# Varying a nanobody against a Faecalibacterium protein

The target is a predicted transcriptional regulator from Faecalibacterium, possibly just one domain of it.

Target sequence: MIATTRCKGGREQVREYLIEAREKAGLTQQDVANRIGISRQYYQMVETGERQKRMDLSLAGGLSVVLNIPIAEIVQRESAAQESERQEGGAHDAET

Starting nanobody, numbered sequentially like the target: QVQLQESGGGLVQAGGSLRLSCAASGSISSALIMTWYRQAPGKQREWVATMFSSGTLDYASSVEGRFTLSRDNAKNTVYLQMNSLKPEDTAVYYCNLLTLSGRYWGQGTQVTVSS

Predicted starting complex, target first:
């Protein structure tokens, strides 16, 4: 898997930092989903970037608490992903 | 510092409706996520529906289209409107609030759906 850079139009931006934090904590996707209060499938899509393309701030806070990720790191990662998506989407959003 | 109180449970026939309330006492400004769970006798607690403090909503597939969350900020109350109830919805329903300082649970309210 390409870590942060992705071919245009091919894939969602995977949130590898969530995956790494979850694995470091020894948690399954189901464990995180239960602690947050969402379905495992929805949480999986948050990790793959298919859902929460602009992450809800309350979810970010909840992930910070559940996964022990500093809130500043979540903000930095999400801001970088949003900047990347805007550059990519702004050129051809209507065609994809 | 936050206390949660569920209400609105009861006995209803299949196909009927109930509205559950979860009223919070105290400040909920640090609240991140409010969640309804349910637990039937002899079963594990099951996630039902979630409201992020931003207003974004999510539902378990077993209730989507039948259950609706809403909020009255003036009363610090979240509602779960349950329509088209089925016997399988019979459970004790709990509200839960995840905050920066901890997780708070209500006492639960019984919902019984007869066939």
């Amino acid at each position: 898997m390409i870590a942060t850079t992705r071919c245009k139009g091919g894939r969602e931006q995977v949130r590898e930092y969530l995956i790494e934090a979850r694995e470091k904590a020894g948690l399954t996707q189901q464990d995180v989903a239960n602690r947050i209060g969402i379905s495992r499938q929805y949480y999986q899509m948050v990790e793959t970037g298919e859902r929460q393309k602009r992450m809800d701030l309350s979810l970010a806070g909840g992930l910070s608490v559940v996964l022990n990720i500093p809130i500043a790191e979540i903000v930095q990662r999400e801001s970088a992903a949003q900047e990347s998506e805007r550059q990519e989407g702004g050129a051809h959003d209507a065609e994809t | 510092q936050v206390q949660l109180q569920e209400s609105g449970g009861g006995l209803v026939q299949a196909g009927g409706s109930l509205r559950l309330s979860c009223a919070a006492s105290g400040s909920i400004s640090s609240a991140l996520i409010m969640t309804w769970y349910r637990q039937a006798p002899g079963k594990q607690r099951e996630w039902v529906a979630t409201m992020f403090s931003s207003g974004t909503l999510d539902y378990a597939s077993s209730v989507e289209g039948r259950f609706t969350l809403s909020r009255d900020n003036a009363k610090n109350t979240v509602y779960l409107q349950m329509n088209s109830l089925k016997p399988e919805d019979t459970a004790v329903y709990y509200c839960n609030l995840l905050t920066l300082s901890g997780r708070y649970w209500g006492q639960g309210t019984q919902v019984t759906v007869s066939s």

All structures and binding changes here come from a model's predictions for each variant, not from measurements.

## 1. I33L

The binder's Ile33, in CDR1, rests against target Ile36. Replacing it with leucine is predicted to destabilize the complex, and the starting design remains the current lead. The mutant cannot be placed reliably on the target. Leucine is just as hydrophobic but branches differently, so shape probably matters here.

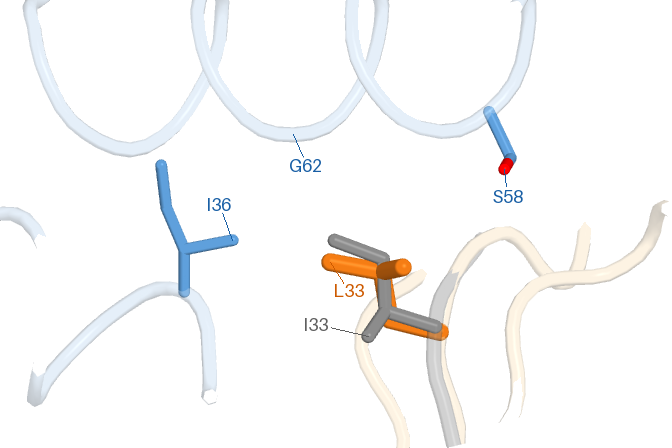
I33L near target Ile36, Ser58 and Gly62, with the old side chain gray, the new one orange and the target's residues blue. These views use one predicted model apiece and draw its polar contacts as dashes; only those that persist from model to model count as bonds in the text.

## 2. S54R

In CDR2, Ser54 hydrogen-bonds to target Asp56. Arginine here is computed to be unfavorable. No dependable binding mode emerges. Although its charge complements aspartate, arginine may be too long for a spot that serine reaches.

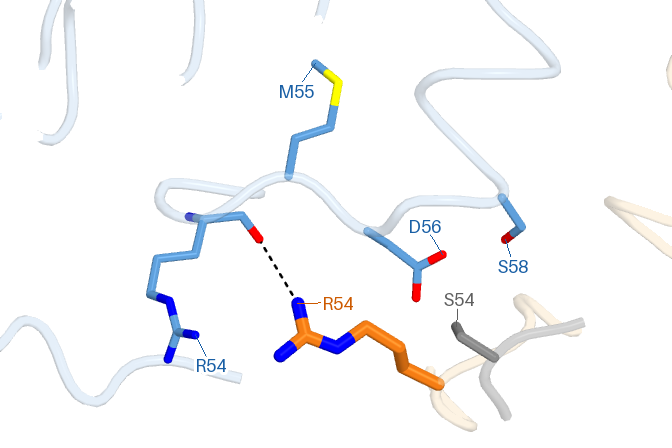
S54R beside target Arg54, Met55, Asp56 and Ser58.

## 3. D58S

Asp58 of CDR2 only grazes target Ile38, Ser39 and Tyr42. Serine is predicted to stabilize the complex greatly, and this mutant becomes the current lead. The new residue merely brushes target Gly37 and Ile38, so the gain may come from removing a charge that shed water without finding a partner.

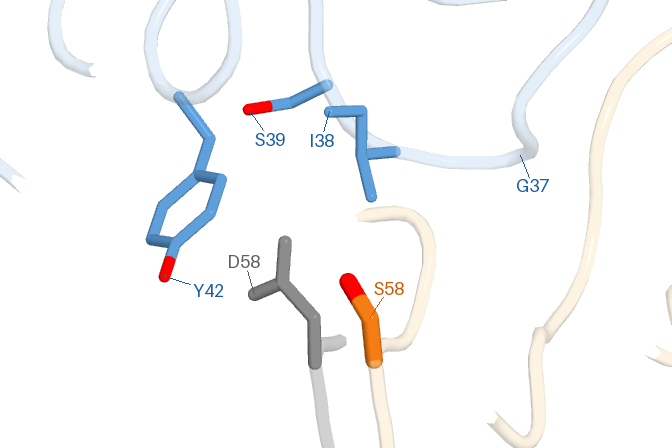
D58S with target Gly37, Ile38, Ser39 and Tyr42.

## 4. T56F

Thr56, also in CDR2, makes faint contact with target Asp56. Phenylalanine is computed to be favorable and joins Ser58 in the current lead. Its ring lightly touches target Tyr42. An aromatic neighbor could suit that tyrosine, though so little contact explains the gain only partly.

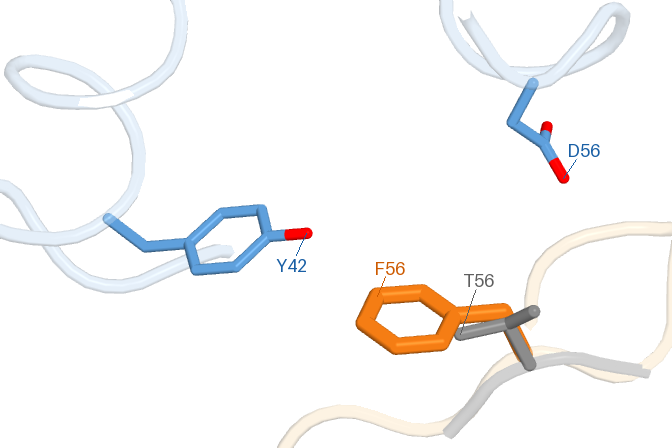
T56F alongside target Tyr42 and Asp56.

## 5. L32Y + R103Q

Leu32 in CDR1 lies against target Gly61, while Arg103 in CDR3 leans on target Arg35 and hydrogen-bonds to its backbone. The pair of replacements is predicted to destabilize the complex severely. The mutant's placement is uncertain. Tyrosine may crowd the helix, or glutamine may fall short of the backbone, but their effects cannot be separated.

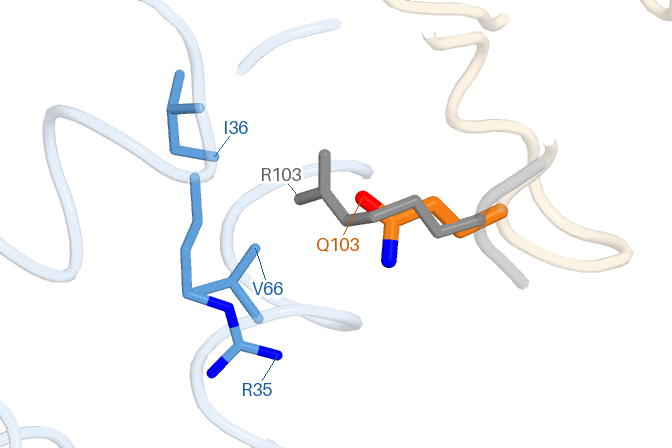
R103Q overlaid on the earlier design's pose, near target Arg35, Ile36 and Val66.

## 6. S54G + L100V

In the current lead, Ser54 hydrogen-bonds to target Asp56 and, through its backbone, to target Ser58. Leu100 in CDR3 skims target Gly61 and Val65. Shrinking both is computed to be unfavorable. Gly54 makes neither hydrogen bond, Val100 grazes only Val65, and the binder's framework Tyr37 stops packing against target Asn34. Either replacement could be responsible.

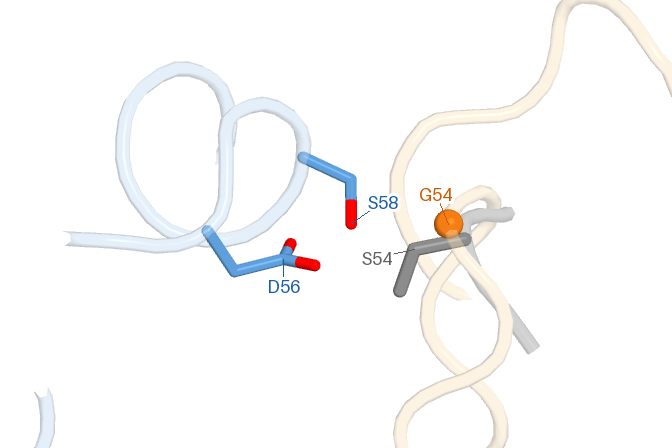
S54G next to target Asp56 and Ser58.

## 7. S54H

Histidine now replaces the serine that bonds to target Asp56 and Ser58. The change is computed to be highly unfavorable. His54 keeps only glancing contact with both, and a backbone hydrogen bond gained between binder Leu32 and target Ser58 does not compensate. The ring probably cannot reproduce the small hydroxyl's geometry.

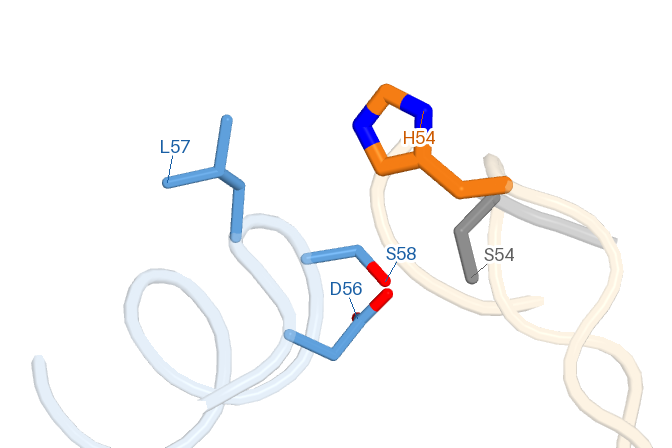
S54H with target Asp56, Leu57 and Ser58.

## 8. F52L

Phe52 in CDR2 nestles against target Ile36, Ile38, Ser58 and Leu59. Leucine is predicted to destabilize the complex. It makes only weak contact with target Asp56, Ser58 and Leu59, suggesting that this largely hydrophobic patch needs the breadth of the ring.

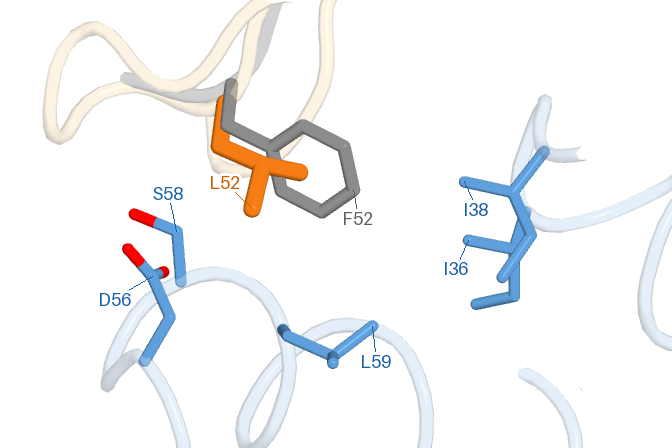
F52L among target Ile36, Ile38, Asp56, Ser58 and Leu59.

## 9. S53D + F56Y

In CDR2, Ser53 brushes target Ser58 and Phe56 brushes target Tyr42. Together, the replacements are predicted to destabilize the complex sharply. The binder shifts, with Tyr56 bonding to the backbone of target Asn34 and lying against Ile36 and Gly37, while Asp53 finds no lasting partner. Binder Ile33 loses its packing on target Ile36, and binder Tyr37 its hold on Asn34. The new contacts apparently do not repay those lost, though neither replacement can be singled out.

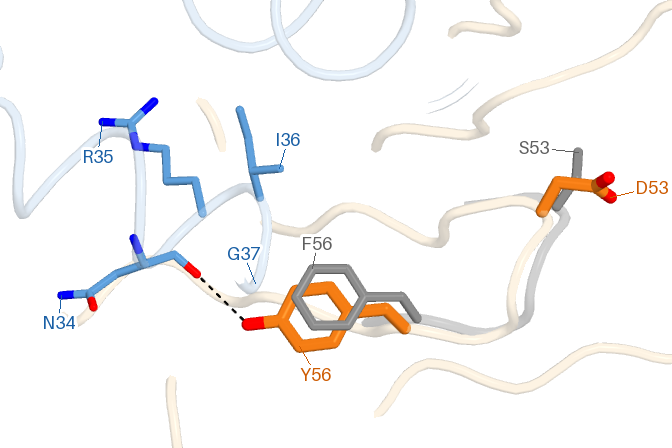
F56Y and S53D, with the earlier binder overlaid on the mutant's pose, near target Asn34, Arg35, Ile36 and Gly37.

## 10. I33F + S58E

Binder Ile33 sits against target Ile36, and binder Ser58 lightly meets target Gly37 and Ile38. This combination is computed to be very unfavorable. The model finds no trustworthy arrangement. Added bulk at 33 or the return of an acid at 58 could each be the cause.

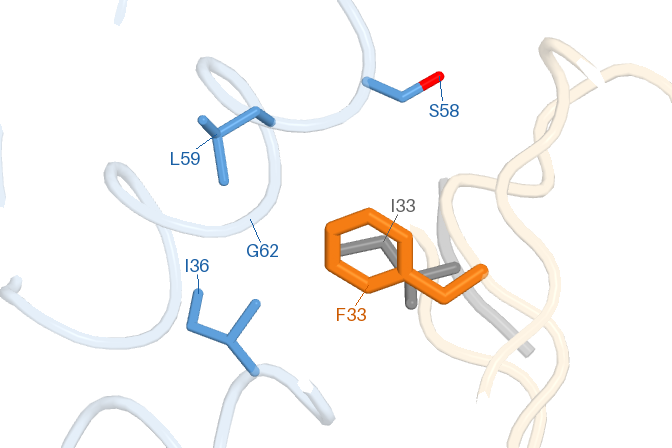
I33F near target Ile36, Ser58, Leu59 and Gly62.

## 11. S54I

Isoleucine takes the place of Ser54, the hydrogen-bond partner of target Asp56 and Ser58. It is predicted to destabilize the complex substantially. Ile54 holds no consistent contact, although binder Leu32 again gains a backbone bond to target Ser58. Every residue tried here lacks serine's short hydroxyl, which seems to be what the site needs.

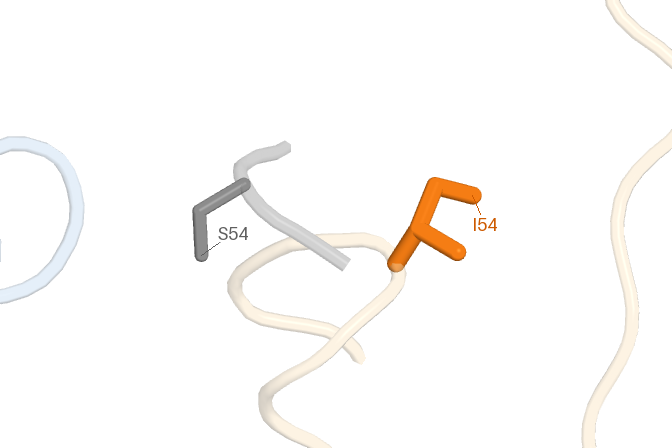
S54I, with the earlier binder overlaid on the mutant's pose and no target residue near enough to draw.

## 12. I33F

This mutant changes only Ile33, the neighbor of target Ile36. Phenylalanine alone is computed to be strongly unfavorable. The ring reaches both Ile36 and Gly62 of the target, but binder Leu98 loses its packing on Gly62 and Val65, as does binder Tyr37 on Asn34. The larger residue probably props the surfaces apart.

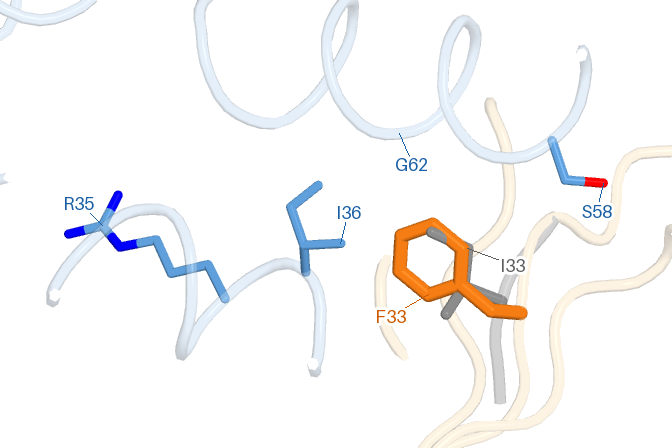
I33F with target Arg35, Ile36, Ser58 and Gly62.

## 13. L98D

Leu98 in CDR3 covers Gly62 and Val65 on a target helix. Aspartate is predicted to destabilize the complex by a wide margin. The binding mode becomes uncertain, plausibly because a carboxylate is costly to bury against a nonpolar surface.

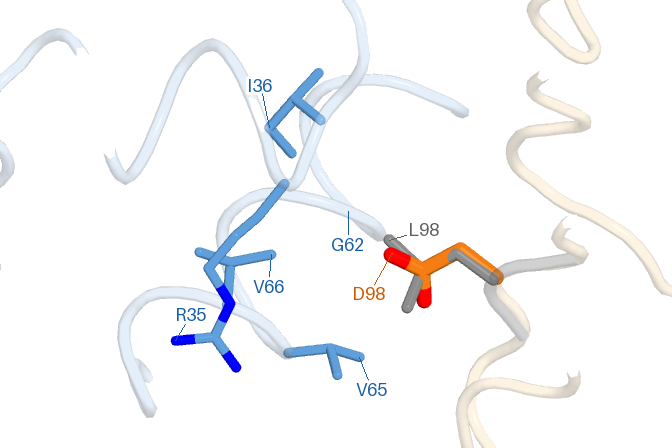
L98D overlaid on the earlier design's pose, near target Arg35, Ile36, Gly62, Val65 and Val66.

## 14. T35Y

Thr35 in CDR1 just reaches target Ile36 and Gly37. Tyrosine is computed to be markedly unfavorable. The mutant has no reliable placement. Light contact need not mean spare room, and the ring may simply not fit.

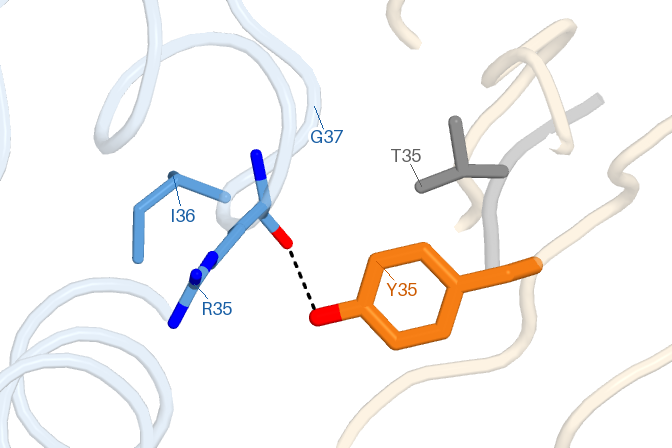
T35Y beside target Arg35, Ile36 and Gly37.

## 15. S53K + L100F

Ser53 makes light contact with target Ser58, as Leu100 does with target Gly61 and Val65. The double replacement is predicted to stabilize the complex, and both changes enter the current lead. Lys53 hydrogen-bonds through its backbone to target Ser58, and Phe100 settles onto Gly61 and Val65. A flat ring should suit the helix surface that glycine leaves exposed, but neither replacement is tested alone.

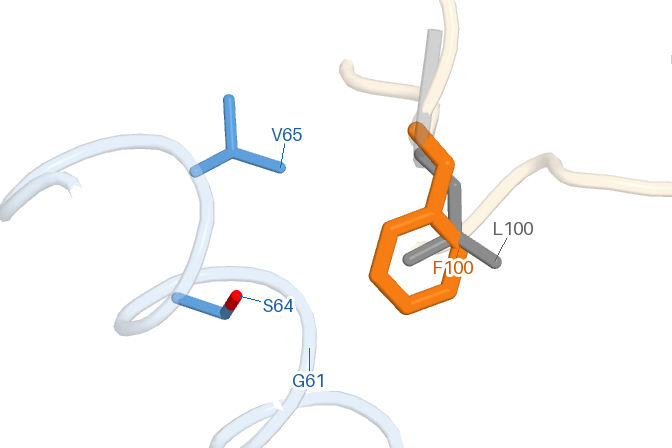
L100F with target Gly61, Ser64 and Val65.

## 16. L98M

In the current lead, Leu98 rests on target Val65. Methionine is computed to be unfavorable. It spreads over target Gly62, Val65 and Val66, but binder Arg103 loses its bond to the backbone of target Arg35 and sits close to that residue's positive charge. The wider packing seems to come at a neighbor's expense.

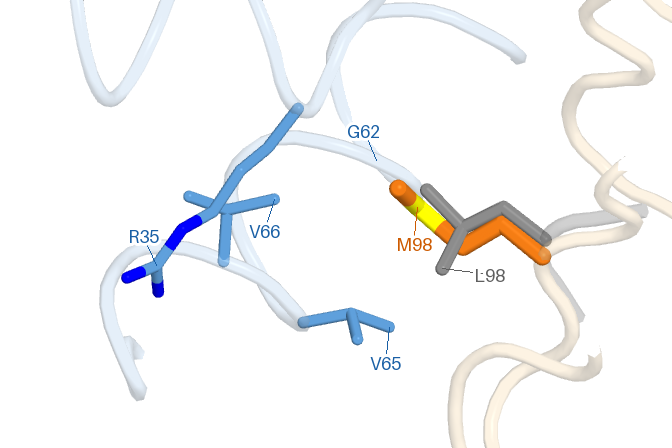
L98M among target Arg35, Gly62, Val65 and Val66.

## 17. T35D

Aspartate replaces Thr35, which skims target Ile36 and Gly37. This is predicted to destabilize the complex heavily. No convincing arrangement is found. Taken with the tyrosine mutant, the result suggests an enclosed position that accepts neither bulk nor an acid.

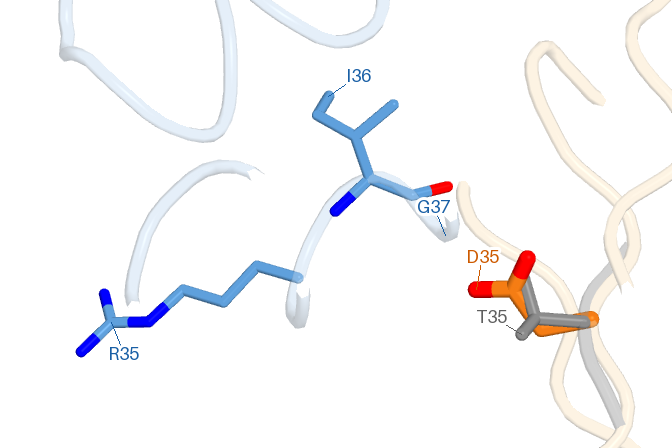
T35D overlaid on the earlier design's pose, near target Arg35, Ile36 and Gly37.

## 18. F52L

Leucine is tried again in the current lead, where Phe52 lies against target Ile36, Asp56, Ser58 and Leu59. It is computed to be unfavorable here too. Leu52 packs only against Asp56, apparently leaving the hydrophobic patch poorly covered.

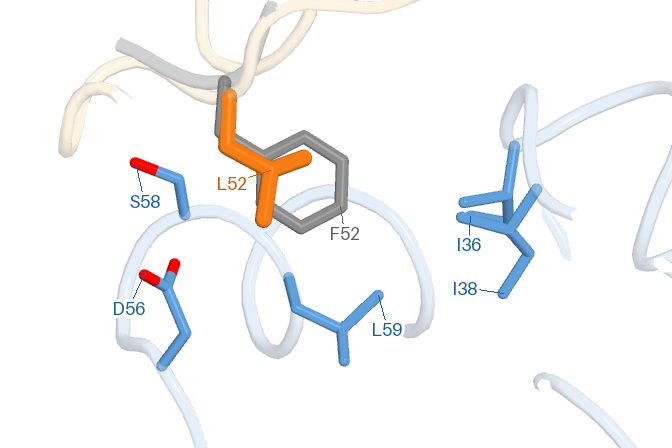
F52L with target Ile36, Ile38, Asp56, Ser58 and Leu59.

## What the predictions favor

The best design is mutant 15, carrying S53K + T56F + D58S + L100F. It is predicted to form a far more stable complex than the starting nanobody, with a confidently modelled interface.

Final sequence: QVQLQESGGGLVQAGGSLRLSCAASGSISSALIMTWYRQAPGKQREWVATMFKSGFLSYASSVEGRFTLSRDNAKNTVYLQMNSLKPEDTAVYYCNLLTFSGRYWGQGTQVTVSS

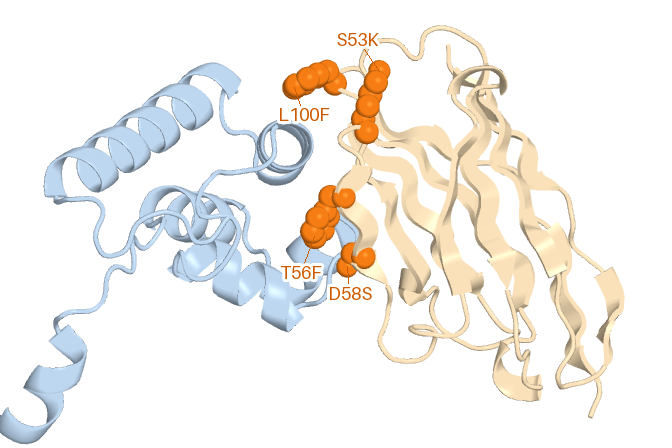
The whole final complex, with the target pale blue, the binder pale orange and side chains that differ from the start as orange spheres.

The predictions favor closely fitted hydrophobic residues on the binder: Ile33 against target Ile36, an aromatic ring at 52 over target Ile36 and Leu59, and Leu98 on target Val65. Phe56 beside target Tyr42 helps. So does the pairing of Lys53 with Phe100, whose ring joins Leu32 at target Gly61.

Hydrogen bonds complete the interface. Binder Ser54 engages target Asp56 and Ser58 and appears to need its small hydroxyl. Binder Tyr37, Trp47, Thr50 and Arg103 bond to the target backbone at Asn34, Gly37 and Arg35, though none is varied alone. Small, neutral residues are favored at binder positions 35 and 58.

The changes to avoid are acids at binder positions 35, 58 and 98, larger residues at 33, 35 and 54, and even conservative swaps at 33, 52 and 98. Extra contacts are not expected to help when they displace existing ones.